# Mutating a nanobody against an Acinetobacter head-tail connector protein

The target is a head-tail connector protein from Acinetobacter: MAINALEVVSLELARLQCAVDEGDFDPLLQHYIEAALDYCLNQIDDPEINSVEKVPRQIKQSMLLLIAEWFKNRESTIDGAALEIPNGVKTMLMQCRNWYGGELPEV

The starting nanobody, numbered sequentially along its chain: QVQLQESGGGLVQAGGSLRLSCAKSGRTFGISAIGWFRQAPGKEREFVAAISLSSGSTNYADSVKGRFTILRDKGMNTAYLQMNSLEPEDTAVYYCAALLGYDLRYPIYAFWGQGTQVTVSS

In silico complex, binder last:
Amino acid sequence: MAINALEVVSLELARLQCAVDEGDFDPLLQHYIEAALDYCLNQIDDPEINSVEKVPRQIKQSMLLLIAEWFKNRESTIDGAALEIPNGVKTMLMQCRNWYGGELPEV
Amino acid sequence: QVQLQESGGGLVQAGGSLRLSCAKSGRTFGISAIGWFRQAPGKEREFVAAISLSSGSTNYADSVKGRFTILRDKGMNTAYLQMNSLEPEDTAVYYCAALLGYDLRYPIYAFWGQGTQVTVSS
């Protein structure tokens, strides 16, 4: 049961985030949008997040930060350079992690 | 969350062999390949080898072709780097990394192990 990453962050929103026009970068932005959701879901590891409606706002915000970071540094990855994960992403995802039996604070 | 753990590093004489292992654990989404990188003191991290988890296709840096072989197990939870004919220039910390996404022109090695030291003495 896969969440459609483009329903969480649209191509239009990713273009605005990266300050680019519709066109040549759309396939790359789609690649980043999909990878960003996968990254966030891997980090939170909460099986209850199984539809777009259940995706916390912190995942959307983390995706936007990841997309921007990866887009900014896209040329440096061709030779295998590591992409950095912004500290704000780590903080937001830690707030969303599911605790057994606990409630997460809303942000 | 995805975790990567390297093992198998150590000290070896020139001409010798080592096999590195990279164990992947945790829930995974969108991991398409496992790669090996290395970083020698004072140098930038460089690509060594990668293997696709779906197809088994491999890619190697020119500096290691013919000497190193990347393999995976059938469960796709472990990748191996067999390093033969080792030279002092292969001395480095070796990292495994997991690739997210589908566009190999813009690879996203999003998850990294802690590294394992390989030292090749003459």
């Amino acid at each position: 049961m896969a969440i459609n990453a483009l329903e969480v962050v649209s191509l239009e929103l990713a273009r605005l985030q990266c300050a680019v026009d519709e066109g040549d970068f759309d396939p790359l932005l789609q690649h980043y949008i999909e990878a960003a959701l996968d990254y966030c879901l891997n980090q939170i590891d909460d099986p209850e997040i199984n539809s777009v409606e259940k995706v916390p706002r912190q995942i959307k915000q983390s995706m936007l930060l990841l997309i921007a970071e990866w887009f900014k540094n896209r040329e440096s990855t061709i030779d295998g350079a590591a992409l950095e994960i912004p500290n704000g992403v780590k903080t937001m995802l830690m707030q969303c992690r599911n605790w057994y039996g606990g409630e997460l604070p809303e942000v | 969350q995805v975790q990567l753990q390297e093992s198998g590093g150590g000290l070896v004489q020139a001409g010798g062999s080592l096999r590195l292992s990279c164990a992947k654990s945790g829930r995974t989404f969108g991991i398409s390949a496992i790669g090996w990188f290395r970083q020698a003191p004072g140098k930038e991290r460089e690509f060594v080898a990668a293997i696709s988890l779906s197809s088994g296709s491999t890619n190697y840096a020119d500096s290691v072709k013919g000497r190193f072989t990347i393999l995976r197990d059938k469960g796709m939870n472990t990748a191996y780097l067999q390093m033969n004919s080792l030279e002092p220039e292969d001395t480095a910390v070796y990292y495994c990394a997991a690739l997210l996404g589908y566009d190999l022109r813009y690879p996203i090695y999003a998850f990294w192990g802690q590294g394992t030291q390989v030292t090749v003495s003459s």

All structures and binding changes here are computed predictions, not measurements.

## Mutant 1

Problem. What happens when the binder's CDR3 changes leucine 100 to phenylalanine, aspartate 103 to lysine and phenylalanine 111 to tryptophan?

Solution. The combination is predicted to be damaging. In the parent sequence, Leu100 rests on target Ala35 and Tyr39, Asp103 on target His31, and Phe111 on target Tyr39 and Asn42. The mutant cannot be placed reliably, so added bulk and reversed charge are only possible causes.

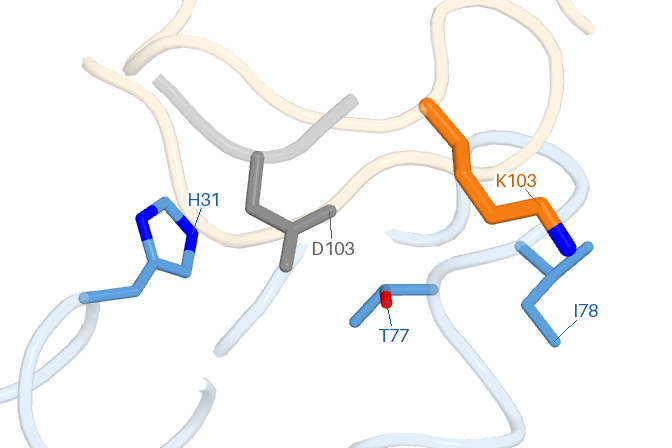
Aspartate 103 to lysine, overlaid on the parent pose near target His31, Thr77 and Ile78, with the old side chain gray, the new orange and the target blue. Throughout, dashed lines are the polar contacts of just the one model drawn; the text goes by what most predictions agree on, which may be fewer bonds.

## Mutant 2

Problem. How does the binder fare with leucine 100 to isoleucine and aspartate 103 to threonine?

Solution. These mutations are predicted to destabilize the complex. Isoleucine reshapes the side chain facing target Ala35 and Tyr39, while threonine removes the charge beside target His31. With no trustworthy pose, the cause stays open.

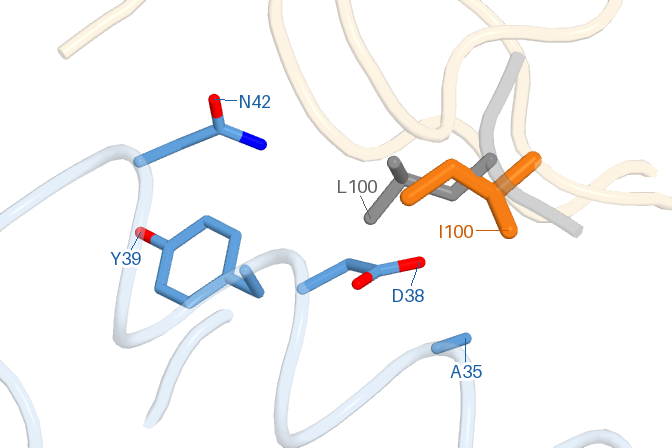
Leucine 100 to isoleucine, overlaid on the parent pose near target Ala35, Asp38, Tyr39 and Asn42.

## Mutant 3

Problem. What follows from arginine 27 to tyrosine and threonine 28 to asparagine in CDR1, with isoleucine 108 to phenylalanine in CDR3?

Solution. The predicted effect is harmful, and the pose is uncertain. Tyrosine cannot reproduce Arg27's salt bridge to target Asp45. Phenylalanine may crowd the site Ile108 fills among target His31, Tyr32, Trp70 and Leu83. Thr28 only grazes the target.

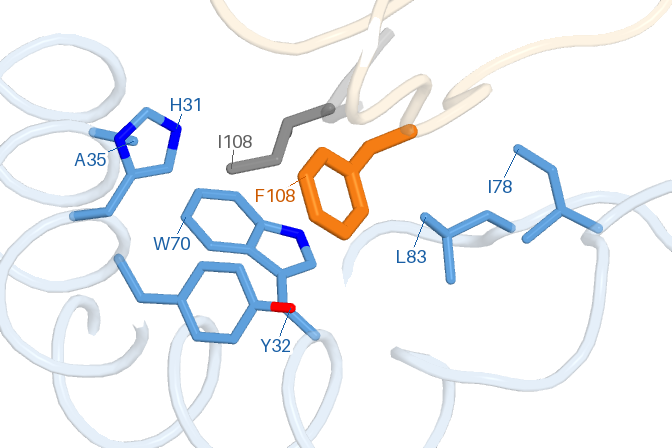
Isoleucine 108 to phenylalanine among target His31, Tyr32, Trp70 and Leu83.

## Mutant 4

Problem. What is the effect of leucine 100 to tyrosine, tyrosine 102 to phenylalanine and isoleucine 108 to serine?

Solution. Together they are predicted to be damaging, with no dependable pose. Phenylalanine lacks the hydroxyl with which Tyr102 bonds to the backbone of target His31. Small, polar serine probably suits the nonpolar site at target Trp70 poorly, and tyrosine adds bulk near target Ala35.

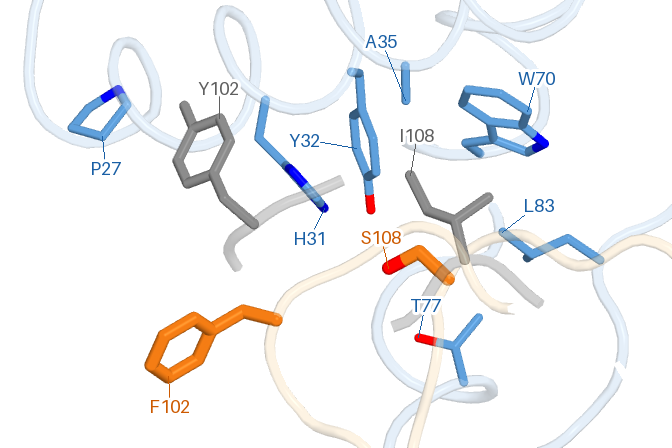
Tyrosine 102 to phenylalanine and isoleucine 108 to serine, overlaid on the parent pose near target His31, Tyr32 and Trp70.

## Mutant 5

Problem. What comes of glycine 30 to serine in CDR1, serine 57 to alanine in CDR2 and aspartate 103 to serine?

Solution. The mutant is predicted to destabilize the complex, and its placement is unclear. Gly30 only brushes target Asp38 and Ser57 has no lasting contact, so suspicion, though not proof, falls on losing Asp103 at target His31.

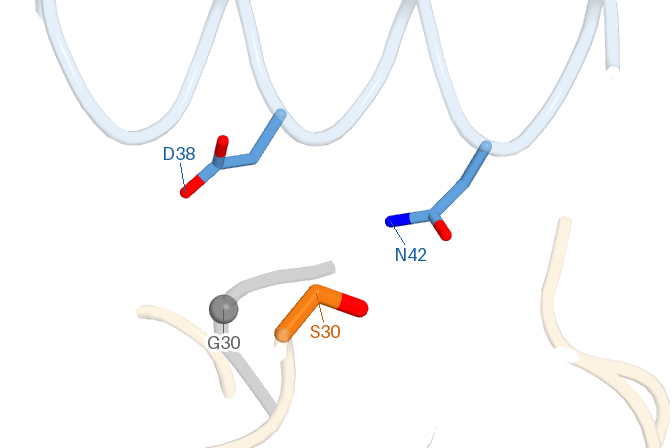
Glycine 30 to serine, overlaid on the parent pose near target Asp38 and Asn42.

## Mutant 6

Problem. What do phenylalanine 29 to leucine and serine 32 to arginine in CDR1 do alongside tyrosine 102 to methionine?

Solution. They are predicted to be advantageous, and this mutant becomes the parent sequence. Leu29 still lies against target Asp38 and Leu41 and keeps its backbone hydrogen bond to target Asn42. Met102 gives up tyrosine's bond to target His31, but binder Asp103 gains one. Arg32 finds no regular partner. The contacts do not clearly explain the gain.

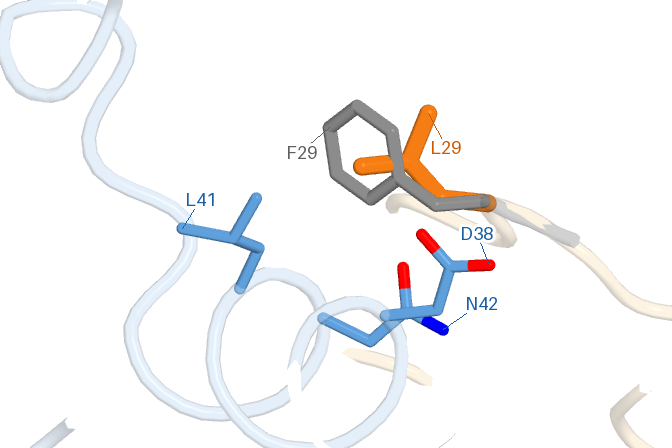
Phenylalanine 29 to leucine beside target Asp38, Leu41 and Asn42.

## Mutant 7

Problem. How does CDR3 respond to tyrosine 106 to leucine, tyrosine 109 to histidine and phenylalanine 111 to glycine?

Solution. The change is predicted to be severely damaging. In the parent, Tyr106 covers target Leu28, Arg74 and Ile78, Phe111 covers target Tyr39, Asn42 and Gln43, and Tyr109 is peripheral. No reliable pose emerges, plausibly because these broad aromatic surfaces are gone.

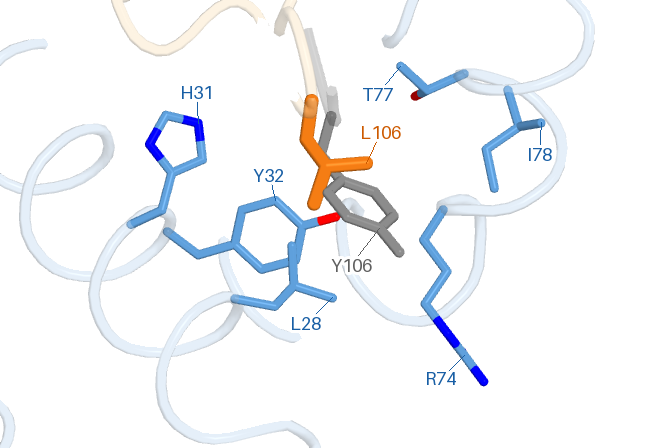
Tyrosine 106 to leucine near target Leu28, His31, Arg74 and Ile78.

## Mutant 8

Problem. What results from leucine 29 to tyrosine, isoleucine 108 to valine and tyrosine 109 to valine?

Solution. The set is predicted to stabilize the complex and becomes the parent sequence. Tyr29 lies against target Leu41 and Asn42. Val108 leaves target His31 but keeps target Tyr32, Trp70 and Leu83. Val109 meets target Ala82 and pairs backbones with target Leu83, as the binder's framework residue Phe47 now does with target Gly80. Smaller side chains may let this target loop settle closer, outweighing contacts lost at the binder's N-terminus.

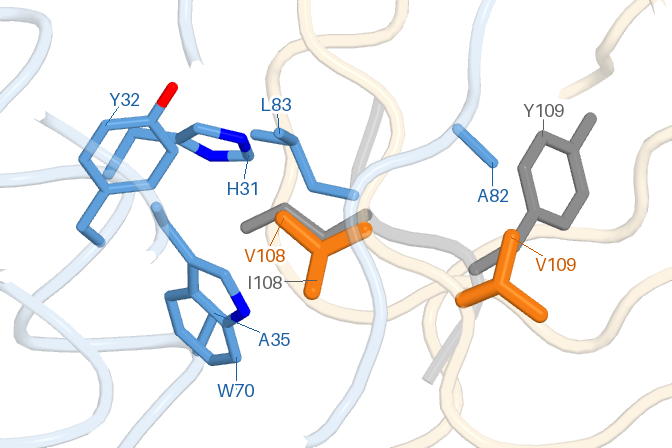
Isoleucine 108 and tyrosine 109 to valine beside target Tyr32, Trp70, Ala82 and Leu83.

## Mutant 9

Problem. What happens with glycine 30 to lysine, leucine 100 to asparagine and, in CDR3, arginine 105 to tyrosine?

Solution. A strongly harmful effect is predicted, and the pose is unresolved. Asparagine puts a polar amide where Leu100 meets target Ala35 and Tyr39, probably a poor match. Gly30 and Arg105 hardly reach the target, though replacing them could alter the loops.

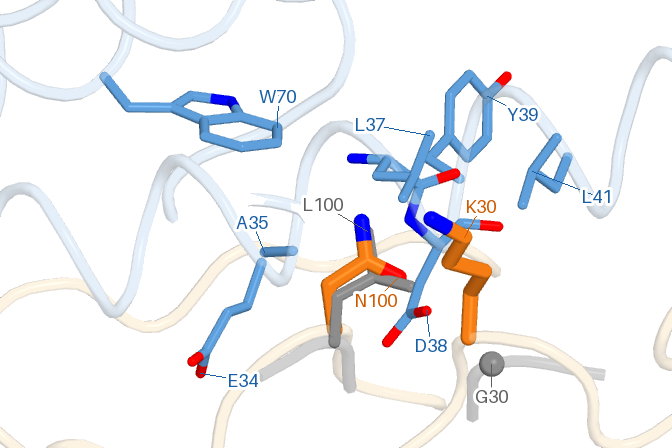
Leucine 100 to asparagine and glycine 30 to lysine, overlaid on the parent pose near target Ala35, Asp38 and Tyr39.

## Mutant 10

Problem. How do arginine 27 to glutamine, valine 108 to aspartate and valine 109 to threonine affect the complex?

Solution. They are predicted to destabilize it greatly, leaving no credible pose. Glutamine cannot form the salt bridge with target Asp45, and burying aspartate against target Trp70 and Leu83 would be costly. Threonine adds polarity beside target Ala82.

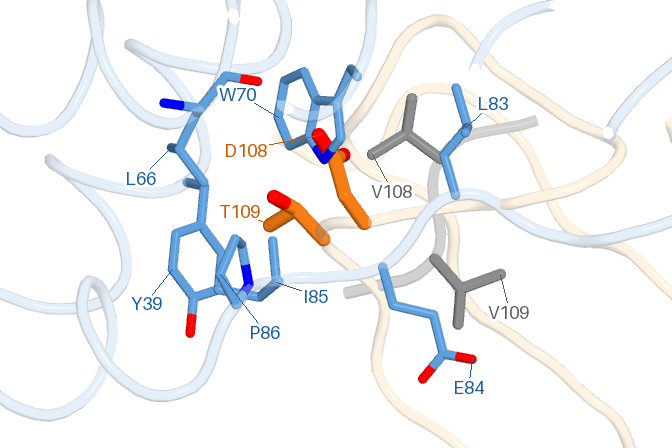
Valine 108 to aspartate and valine 109 to threonine, overlaid on the parent pose near target Trp70 and Leu83.

## Mutant 11

Problem. What about arginine 27 to phenylalanine, tyrosine 106 to histidine and valine 109 to histidine?

Solution. This mutant is predicted to be very damaging and cannot be positioned with confidence. It removes the charge facing target Asp45, shrinks the ring on target Leu28 and puts a larger, polar group by target Ala82. Any of these could contribute.

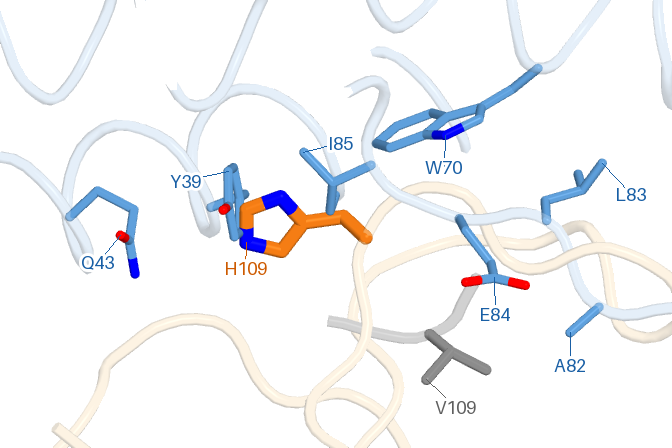
Valine 109 to histidine, overlaid on the parent pose near target Ala82 and Leu83.

## Mutant 12

Problem. What follows from serine 55 to aspartate in CDR2, methionine 102 to tyrosine and arginine 105 to lysine?

Solution. The mutations are predicted to be helpful and enter the parent sequence. Whereas Met102 skims target His31, Tyr102 lies along target Gln30, His31 and Glu34 and hydrogen-bonds to the backbone of target Pro27 and His31. Binder Arg32 also gains a salt bridge to target Glu34. Asp55 stays clear and Lys105 remains marginal, so the restored tyrosine is the likeliest contributor.

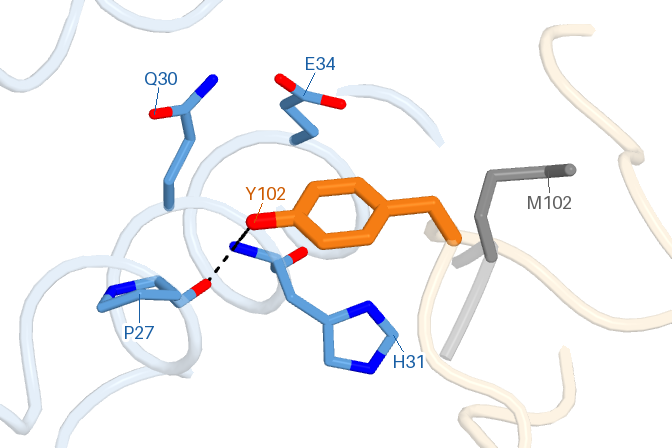
Methionine 102 to tyrosine beside target Pro27, Gln30, His31 and Glu34.

## Mutant 13

Problem. What is the effect of aspartate 103 to serine, lysine 105 to arginine and valine 108 to isoleucine?

Solution. They are predicted to destabilize the complex substantially. Ser103 loses aspartate's hold on target His31, and Ile108 trades target Ala35 for Leu83. Binder Tyr102 releases target Pro27 and Gln30, and binder Arg32 releases target Glu34. Arg105 gains a salt bridge to target Asp79 and binder Pro107 gains nearby contacts, but these apparently cannot offset the losses along the helix.

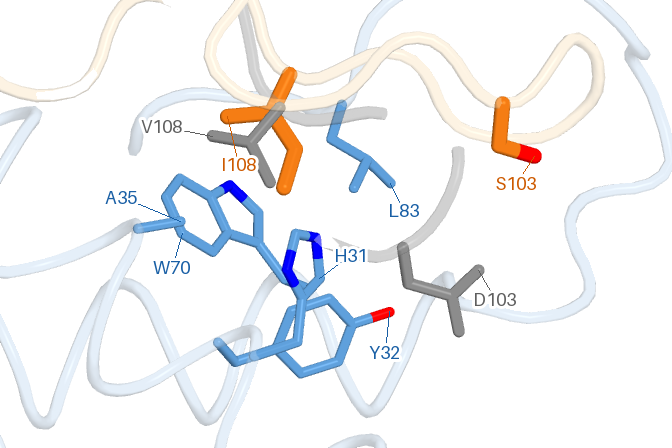
Valine 108 to isoleucine and aspartate 103 to serine near target His31, Ala35, Trp70 and Leu83.

## Mutant 14

Problem. How does the binder fare with isoleucine 31 to valine in CDR1 and tyrosine 106 to proline?

Solution. The pair is predicted to be highly damaging, with an uncertain pose. Ile31 scarcely meets target Asn42, whereas Tyr106 spans target Leu28, Tyr32, Arg74 and Ile78 and bonds to target His31 through its backbone. Proline, which lacks the aromatic ring and constrains the backbone, is the likelier cause.

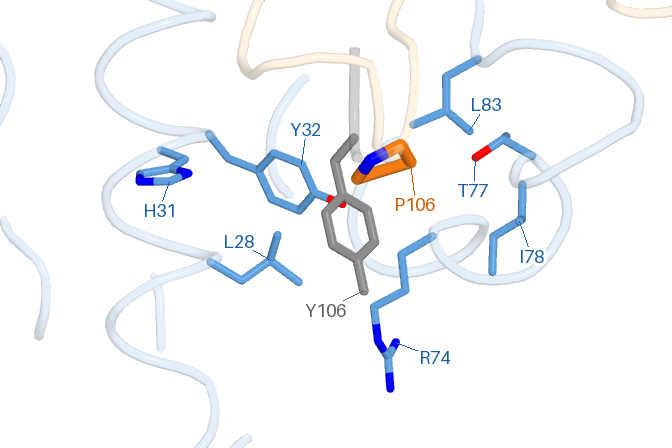
Tyrosine 106 to proline near target Leu28, His31, Tyr32, Arg74 and Ile78.

## Mutant 15

Problem. What comes of tyrosine 102 to histidine and phenylalanine 111 to tyrosine?

Solution. The prediction is that they are harmful. His102 keeps contact with target His31 and bonds to target Glu34, but no longer reaches target Pro27 or Gln30. Binder Tyr106 also loses target Tyr32 and Ile78. Tyr111 adds hydrogen bonds to target Asn42 and Gln43, which seemingly do not repay the lost packing.

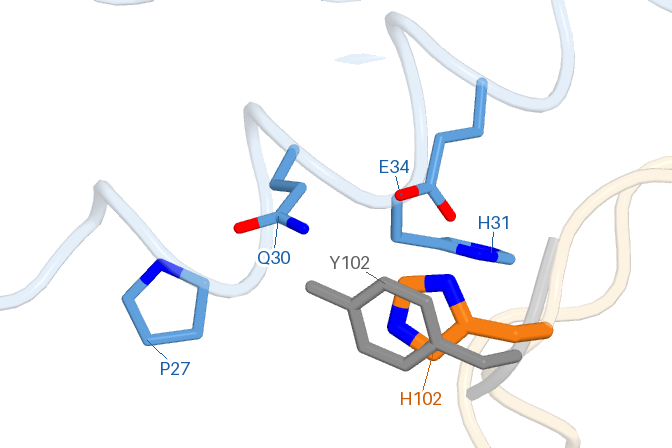
Tyrosine 102 to histidine beside target Pro27, Gln30, His31 and Glu34.

## Mutant 16

Problem. What do isoleucine 34 to methionine in CDR1 and leucine 100 to valine do?

Solution. They are predicted to be advantageous, giving a new parent sequence. Val100 keeps leucine's contacts with target Ala35 and Asp38 but leaves target Tyr39, while binder Ala110 gains a backbone hydrogen bond to target Gln43. The shorter side chain may let CDR3 sit closer. Position 34 has no steady target contact before or after, but could act indirectly.

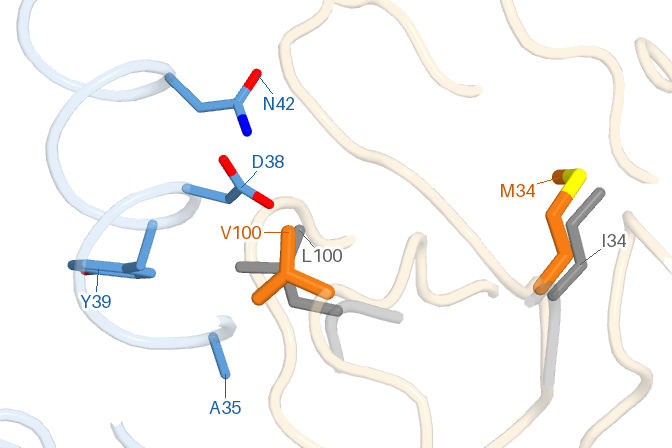
Leucine 100 to valine and isoleucine 34 to methionine, with target Ala35, Asp38, Tyr39 and Asn42.

## Mutant 17

Problem. What results from valine 108 to phenylalanine and phenylalanine 111 to lysine?

Solution. The complex is predicted to be strongly destabilized. Phe108 keeps target Tyr32, Ala35 and Trp70 but exchanges target Leu83 for Thr77, and Lys111 abandons target Asn42. Binder Tyr102 loses its bond to target Pro27, and binder Arg32 switches from target Glu34 to Asp38, suggesting that the larger ring displaces the loops.

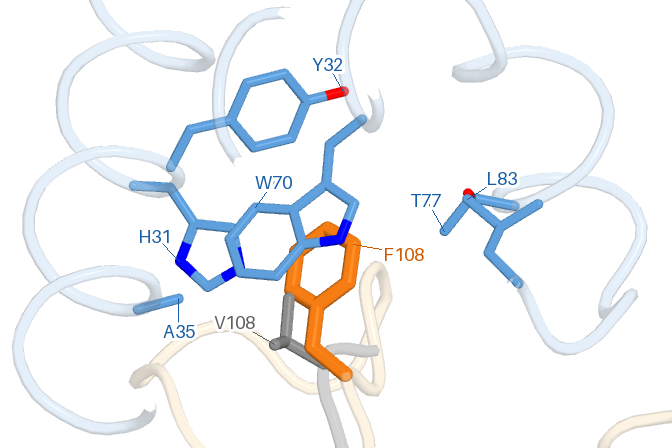
Valine 108 to phenylalanine among target Tyr32, Ala35, Trp70, Thr77 and Leu83.

## Mutant 18

Problem. What happens with isoleucine 31 to aspartate, aspartate 103 to histidine and tyrosine 106 to tryptophan?

Solution. These mutations are predicted to be very harmful, so the parent sequence stands. His103 preserves the contacts with target His31, and Asp31 loses only a glancing touch. Trp106 retains target Leu28 and His31 but loses target Tyr32, Arg74 and Ile78, suggesting that the larger ring fits poorly.

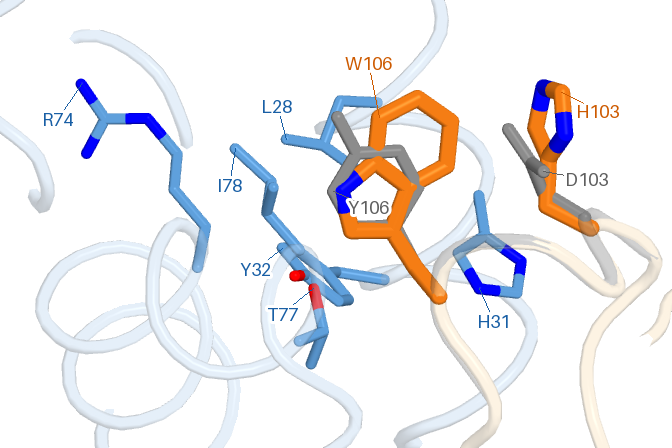
Tyrosine 106 to tryptophan and aspartate 103 to histidine near target Leu28, His31, Tyr32, Arg74 and Ile78.

## What the target wants

The best design overall is mutant 16, predicted to be far more favorable than the start, with a confidently modelled interface: QVQLQESGGGLVQAGGSLRLSCAKSGRTYGIRAMGWFRQAPGKEREFVAAISLSDGSTNYADSVKGRFTILRDKGMNTAYLQMNSLEPEDTAVYYCAALVGYDLKYPVVAFWGQGTQVTVSS

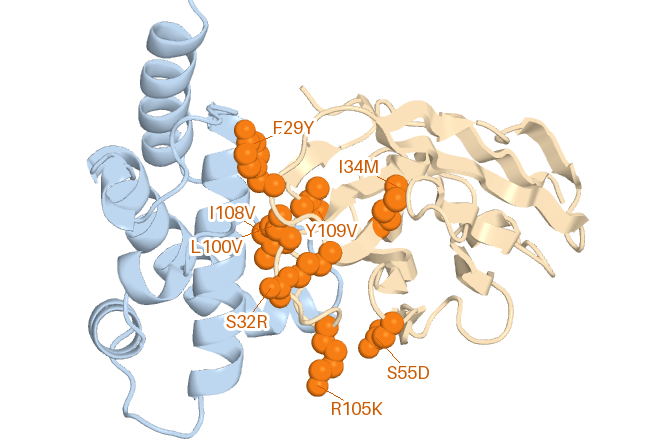
The final complex, with the target pale blue, the binder pale orange and side chains that differ from the start as orange spheres.

Because mutations come in groups, each positional preference is an inference. The predictions favor a CDR3 that surrounds target His31 with Tyr102, Asp103 and Tyr106, the tyrosines supplying broad rings for packing and all three forming hydrogen bonds. They favor compact, nonpolar valines at binder position 100, against target Ala35, and position 108, against target Tyr32, Trp70 and Leu83. Valine also appears to suit position 109, near the target loop whose Gly80 and Ala82 meet the binder's framework.

At the edges, the predictions favor binder Arg27 and Arg32 opposite target Asp45 and Glu34, Tyr29 over target Leu41, Asn42 and Asp45, and Phe111 against target Asn42. They disfavor aromatic or polar side chains at binder positions 100 and 108, and every mutant that replaces Arg27, Asp103, Tyr106 or Phe111. New hydrogen bonds or salt bridges are not predicted to help when packing around target His31 is lost in exchange.